# Side-chain substitutions in a minibinder against a CdiI immunity protein

The starting design is an 87-residue minibinder that lays three helices against a CdiI immunity protein domain-containing protein from Comamonadaceae.

Target sequence: MRFELIDHLTKVYFGQDADILFGETGAEIMASYRESSTPAELAALRAEIADYLGSHDDVEAAFARDFPRDYIPEDFGTSAKQFLDSVLAAVQ

Starting binder: MRKFEFDFELSDELYEKAKKLIDELDELREERIRKGYKPVSGAEFFERYIDSALKMRKYNPEKFPTDEDVVENAIEFLRNLLKKRRR

A model of the two together, with the target as the first chain:
Amino acid sequence: MRFELIDHLTKVYFGQDADILFGETGAEIMASYRESSTPAELAALRAEIADYLGSHDDVEAAFARDFPRDYIPEDFGTSAKQFLDSVLAAVQ
Amino acid sequence: MRKFEFDFELSDELYEKAKKLIDELDELREERIRKGYKPVSGAEFFERYIDSALKMRKYNPEKFPTDEDVVENAIEFLRNLLKKRRR
Repeated sequence: MRFELIDHLTKVYFGQDADILFGETGAEIMASYRESSTPAELAALRAEIADYLGSHDDVEAAFARDFPRDYIPEDFGTSAKQFLDSVLAAVQ
Repeated sequence: MRKFEFDFELSDELYEKAKKLIDELDELREERIRKGYKPVSGAEFFERYIDSALKMRKYNPEKFPTDEDVVENAIEFLRNLLKKRRR
């Protein structure tokens, strides 16, 4: 599957109970993600996000269809682009 | 609910830890329901996590030489998170 890491991130870390399991803000959730990830995993996630953003003319529609999130922290914005940009910043 | 099947057997100890974890995840559902959400069961959440974690194995093969290592790590990780967050 082409976007396995984005799927994992959104399904688990921004899924139901994310605020109880991983953190209340996007920054806290991504700190948990980094803590459990290797440099290879982080690099792969960055590459997947770049690929996703470059592969879709309407990222908002595509992302909402492909990777719905149950938990949307305000510090990561409400749009798909804001979310993906925030994730990228957190895993540099 | 669905039963978990792997290509390998979990130890009795690890299996009991997984069952206890699923019960703890089910306890979170009560709070979510009170807030107006429609959460999935603890078993379904566990299954989603494990399925995703198995796909991630290829990015850390030294730590996870087998799928059993992935499952063991996932169970312990989630249990530790729940203990930490329940404080």

In the binder's first helix, Arg32 forms salt bridges with target Asp17 and Asp19. Along the second, Phe45, Tyr49 and Tyr59 rest on target Leu21, Val12 and Leu5, respectively. The third covers target Ile20, Leu21 and Phe22.

All structures and outcomes here are computed, and none has been checked by experiment. Each trial modifies the reference, the best design up to that point.

## Arg32Asn/Ala53Gly/Phe77Leu

Arg32Asn/Ala53Gly/Phe77Leu underperforms the starting design in silico and yields no reliable pose. It removes Arg32's salt bridges and the ring that lay on target Phe22 and Ser36, while glycine may loosen the second helix. Their separate effects are unknown.

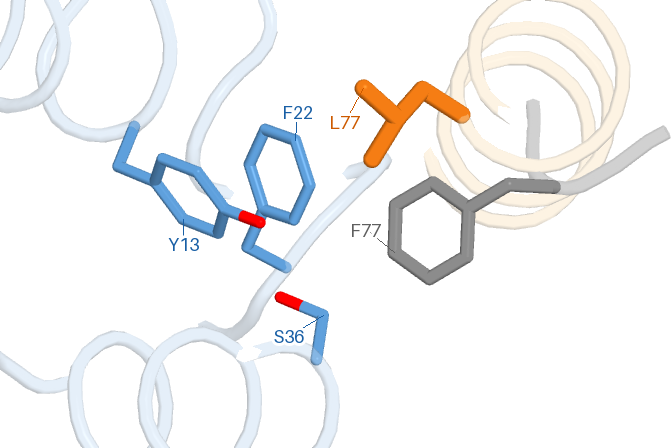
Phe77Leu overlaid on the earlier pose near target Tyr13, Phe22 and Ser36, with the old side chain gray, the new one orange and target residues blue. Only one of the repeated predictions is pictured each time, with dashes for its possible hydrogen bonds; some don't hold up in repeat predictions, and the text doesn't count them.

## Arg32Gln/Val40Ala/Met56Leu

Arg32Gln/Val40Ala/Met56Leu scores level with the reference. Leu56 takes over methionine's packing on target Leu5 and His8. Gln32 trades the salt bridges for contact with target Ile20, and the backbone hydrogen bond to target Gln16 passes from binder position 40 to Lys38. The salt bridges thus appear replaceable.

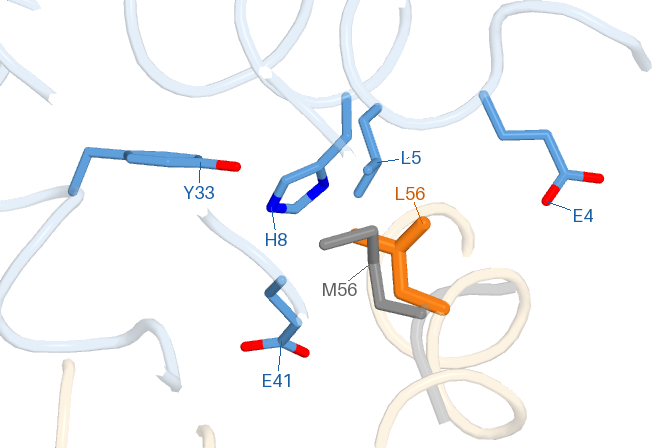
Met56Leu beside target Leu5 and His8.

## Leu28Tyr/Arg32Lys

Predicted binding is essentially unchanged by Leu28Tyr/Arg32Lys. Lys32 keeps the positive charge but leaves the target aspartates for Ile20. Tyr28 hydrogen-bonds to the backbone of that isoleucine as binder Arg85 stops doing so, suggesting an even exchange.

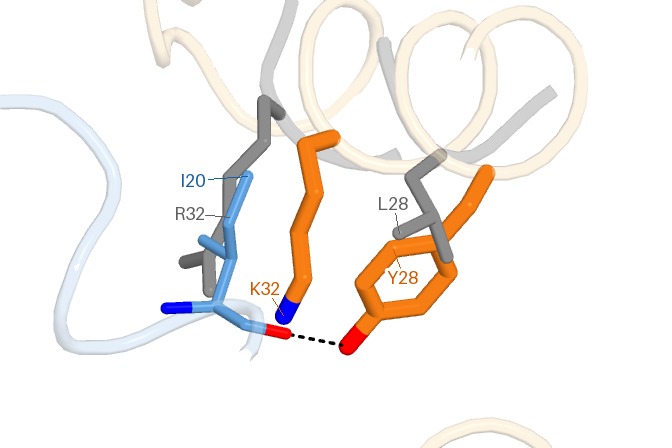
Leu28Tyr/Arg32Lys at target Ile20, with the old binder overlaid on the new pose.

## Ser52Val/Phe77Met/Leu81Ile

Ser52Val/Phe77Met/Leu81Ile also scores about the same as the reference, although the pose shifts. Val52 cannot make serine's hydrogen bond to target His8 and packs against Tyr13 and Phe22 instead. Ile81 moves from target Phe22 to Leu21, and Met77 finds no lasting partner, so the ring at 77 seems dispensable here.

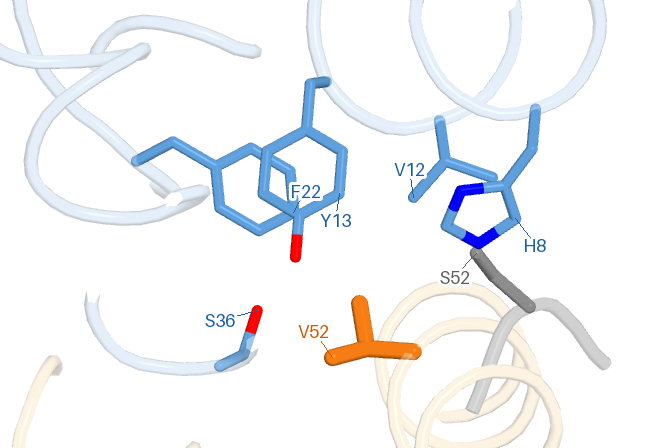
Ser52Val near target His8, Tyr13 and Phe22, with the old binder overlaid on the new pose.

## Asn60His/Leu81Lys

Asn60His/Leu81Lys is predicted to bind better and becomes the reference. Asn60 only packed on target Thr38, whereas histidine also reaches Ser37 and hydrogen-bonds to Glu41. Lys81 gives up leucine's contact with target Phe22, lying against Leu21 and hydrogen-bonding to its backbone. Either new polar contact could underlie the gain.

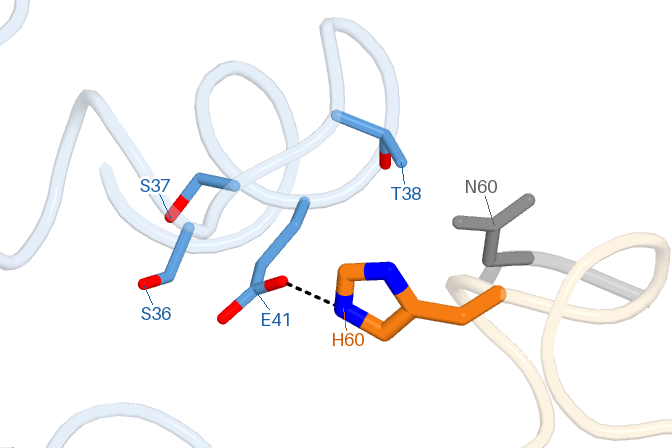
Asn60His beside target Ser37, Thr38 and Glu41.

## Leu28Phe/Lys35Arg/Arg48Gln

With Leu28Phe/Lys35Arg/Arg48Gln, the design scores below the reference. Phe28 retains target Ile20 but loses Asp17, and binder Phe45 leaves target Gln16. The residues at binder positions 35 and 48, previously marginal, make no stable contact. These losses may outweigh a new salt bridge from Lys81 to target Glu35.

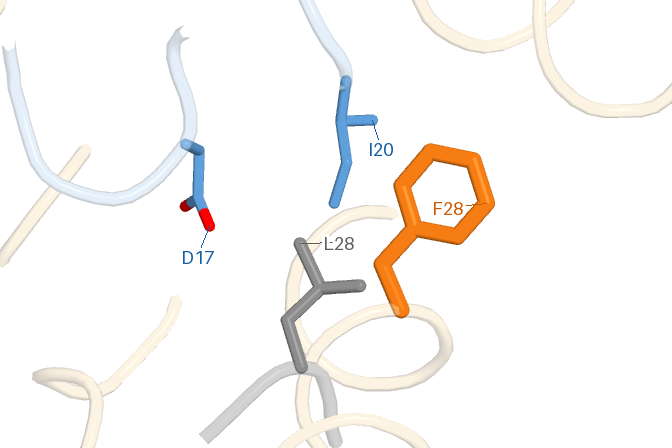
Leu28Phe near target Asp17 and Ile20.

## Pro39Asn/Arg48Trp/Lys81Arg

Pro39Asn/Arg48Trp/Lys81Arg underperforms in silico. Arg81 extends lysine's packing and backbone hydrogen bonding from target Leu21 to Phe22, but Trp48 finds no partner. Asn39 only grazes target Gln16, on which proline packed, and binder Phe45 loses it too. A loop made more flexible by removing proline is one possible cause.

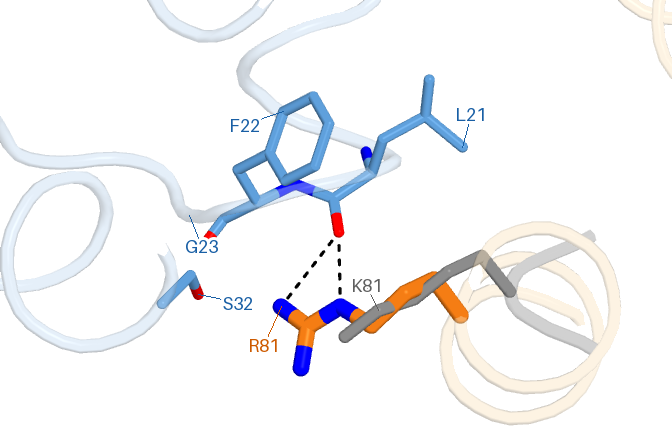
Lys81Arg beside target Leu21 and Phe22.

## Tyr49Leu/Leu78Gln/Arg85Gly

Predicted binding is far worse with Tyr49Leu/Leu78Gln/Arg85Gly, and no pose can be trusted. The original side chains covered target Val12, Leu21 and Ile20, respectively. Shrinking the first, making the second polar and removing the third plausibly strips too much cover from this hydrophobic surface.

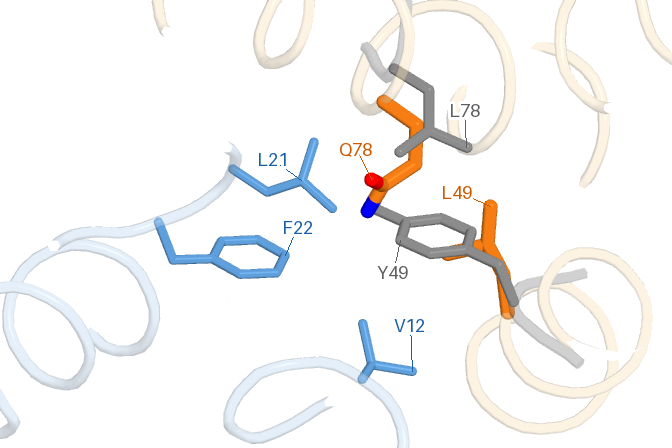
Tyr49Leu and Leu78Gln with target Val12, Leu21 and Phe22.

## Tyr37Glu/Lys58Arg

Tyr37Glu/Lys58Arg scores below the reference, again without a dependable pose. Arginine could in principle preserve Lys58's salt bridge to target Glu4. Tyr37 only brushed target Asp70 and Tyr71, so lost contacts explain little, though glutamate may be repelled by this acidic neighborhood.

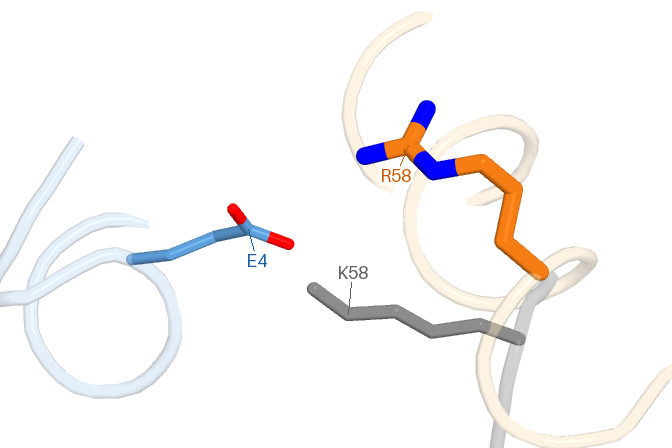
Lys58Arg near target Glu4, overlaid on the earlier pose.

## Tyr59Asn/Lys81Leu

Tyr59Asn/Lys81Leu falls far below the reference in silico, with no convincing placement on the target. Tyr59 spanned target Leu5, Glu41 and Ala44, a surface asparagine is probably too small to cover. Leu81 forfeits the hydrogen bond to target Leu21, but the starting design docked with that leucine, which makes the tyrosine the likelier cause.

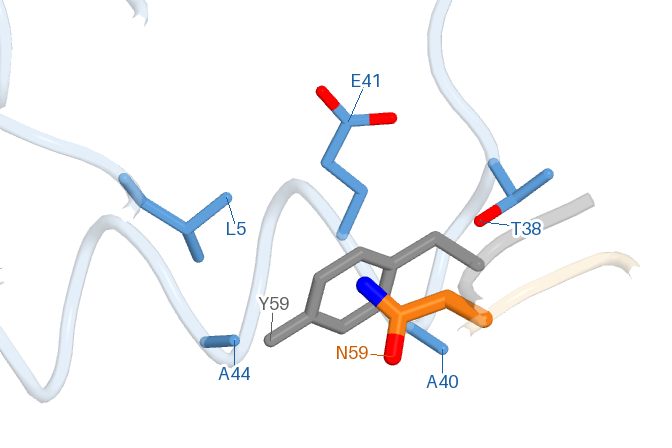
Tyr59Asn overlaid on the earlier pose near target Leu5, Glu41 and Ala44.

## Val40Tyr/Ser52Gly/Lys63Arg

Val40Tyr/Ser52Gly/Lys63Arg outperforms the reference in silico and replaces it. The substituted residues explain little directly: hydrogen bonds from position 40 to target Gln16 and from 52 to His8 disappear, and Arg63, like the lysine, holds no steady contact. However, binder Phe45 gains target Val12 and Phe22, and Tyr49 hydrogen-bonds to target Tyr13. The second helix may simply seat better.

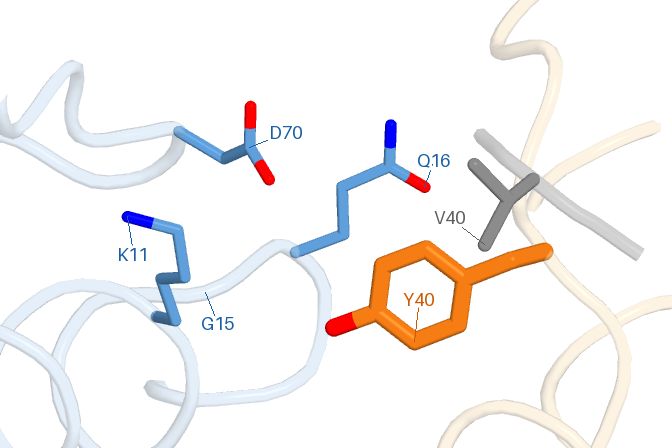
Val40Tyr near target Gln16 and Asp70.

## Arg29Gln/His60Asp

Arg29Gln/His60Asp is predicted to bind better still and is carried forward. Position 29 has no stable target contact before or after. Asp60 exchanges histidine's hydrogen bond to target Glu41 for one to Thr38 and packs on Ala40, despite the like charge of Glu41 nearby. Meanwhile, binder Lys35 and Tyr37 engage target Asp19, so the benefit may arise at either site.

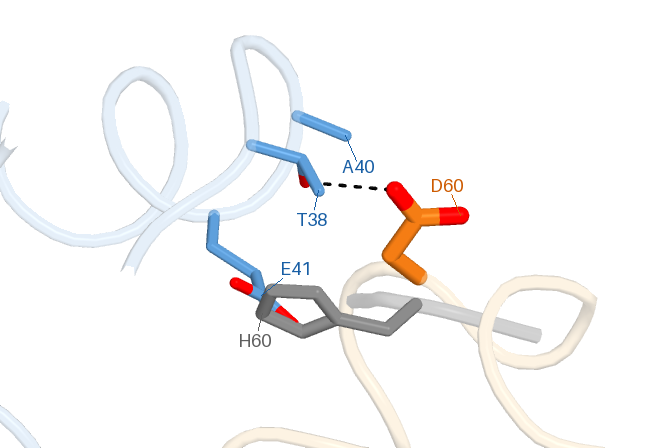
His60Asp near target Thr38, Ala40 and Glu41, with the old binder overlaid on the new pose.

## Leu25Phe/Arg32Tyr/Tyr37Asp

Leu25Phe/Arg32Tyr/Tyr37Asp scores far below the new reference. Phe25 adds packing on target Asp17 and Leu21, but Tyr32 loses the salt bridge to Asp17 without finding another partner. Asp37 abandons tyrosine's contacts with target Asp19 and Ile20, making only a backbone hydrogen bond to Gln16. As with Glu37, added negative charge probably suits this region poorly.

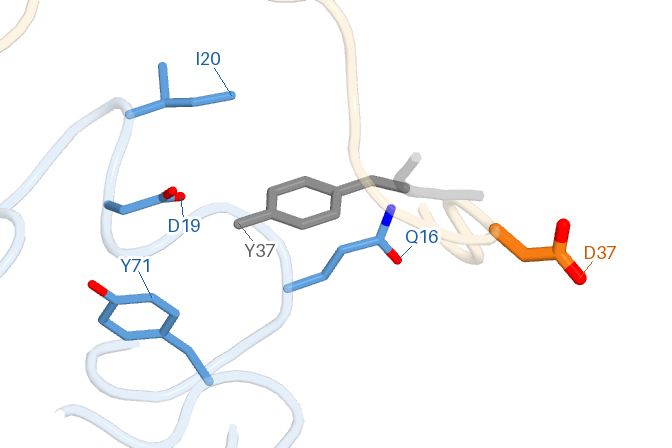
Tyr37Asp near target Gln16, Asp19 and Ile20.

## Tyr49Phe/Tyr59Asp

The Tyr49Phe/Tyr59Asp variant is predicted to bind worse. Phe49 still packs on target Val12 and Tyr13 and adds Phe22, but lacks the hydroxyl that bonded to Tyr13. Asp59 keeps target Ala44 while losing Leu5 and the hydrogen bond to Glu4. Either tyrosine, or both, could account for the decline.

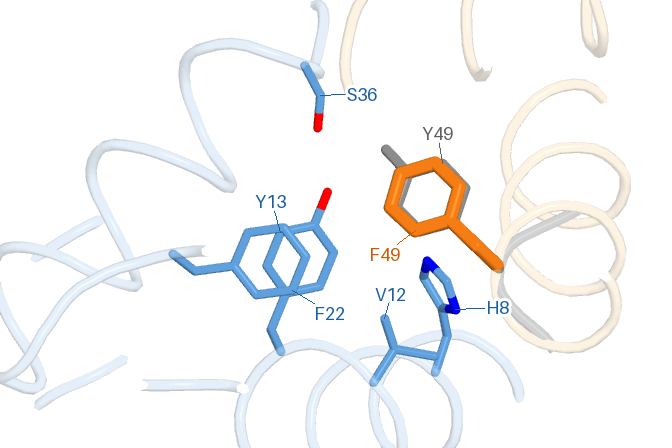
Tyr49Phe among target Val12, Tyr13 and Phe22.

## Phe45Tyr/Arg48Leu

Phe45Tyr/Arg48Leu underperforms the reference in silico. Tyr45 hydrogen-bonds to the backbone of target Val12 but exchanges contact with Phe22 for Asp17, suggesting that a hydroxyl fits this hydrophobic site poorly. Leu48 remains as peripheral as the arginine, and binder Lys35 loses its salt bridge to target Asp19 while Arg32 gains one.

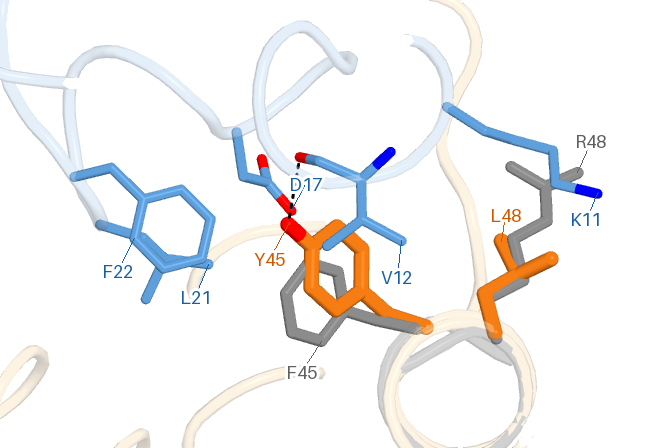
Phe45Tyr/Arg48Leu near target Val12, Asp17, Leu21 and Phe22.

## Lys35Asn/Asp60Gln

For Lys35Asn/Asp60Gln, predicted binding drops sharply. Short, neutral Asn35 loses lysine's salt bridge to target Asp19 and its packing on Ile20, and binder Tyr37 also releases Asp19. Gln60 hydrogen-bonds to target Glu41 rather than Thr38, much as histidine did. Removing the like-charge pair therefore does not rescue the design, and the disruption around Asp19 may matter more.

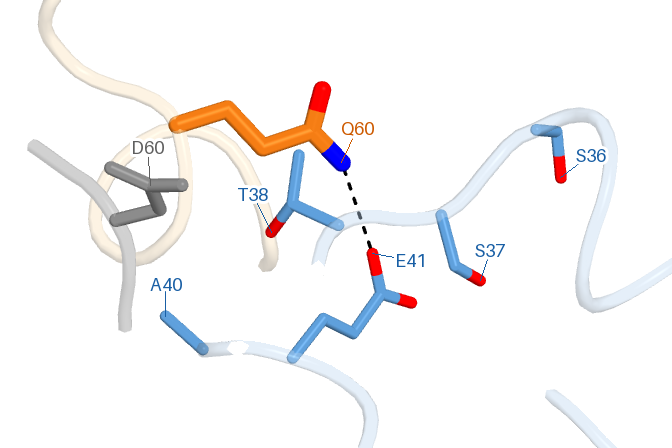
Asp60Gln near target Thr38, Ala40 and Glu41.

## The final design and the target's preferences

The best design is the reference established by Arg29Gln/His60Asp. It carries Arg29Gln/Val40Tyr/Ser52Gly/Asn60Asp/Lys63Arg/Leu81Lys relative to the start and is predicted to bind far better, with a confidently modelled interface.

Final binder: MRKFEFDFELSDELYEKAKKLIDELDELQEERIRKGYKPYSGAEFFERYIDGALKMRKYDPERFPTDEDVVENAIEFLRNKLKKRRR

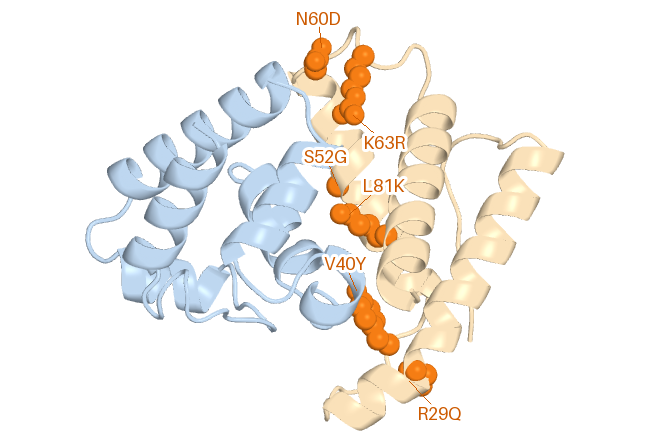
The final complex, with the target pale blue, the binder pale orange and side chains that differ from the start as orange spheres.

Because substitutions always came in groups, preferences at single positions are inferences. The predictions favor a hydrophobic center in which binder Phe45, Tyr49, Leu78 and Leu82 cover target Val12, Tyr13, Leu21 and Phe22, with Leu28 and Arg85 on Ile20. Beside it, target Leu5 appears to suit the large ring of binder Tyr59 and either methionine or leucine at 56.

Around this center, the models favor long basic side chains facing the target's acids: binder Lys35 at Asp19, Lys58 at Glu4, Arg63 at Glu41 and Lys81 at Glu35. Arg32 pairs with target Asp17, though glutamine and lysine were tolerated there earlier. Tyrosine at binder position 37 supplies both packing and a hydrogen bond to target Asp19, and a short acceptor at 60 suits target Thr38 despite its charge.

The predictions disfavor combinations that place an acid at binder position 37, shorten Lys35, replace Tyr49 or Tyr59, add a hydroxyl to Phe45, or uncover the target's hydrophobic center.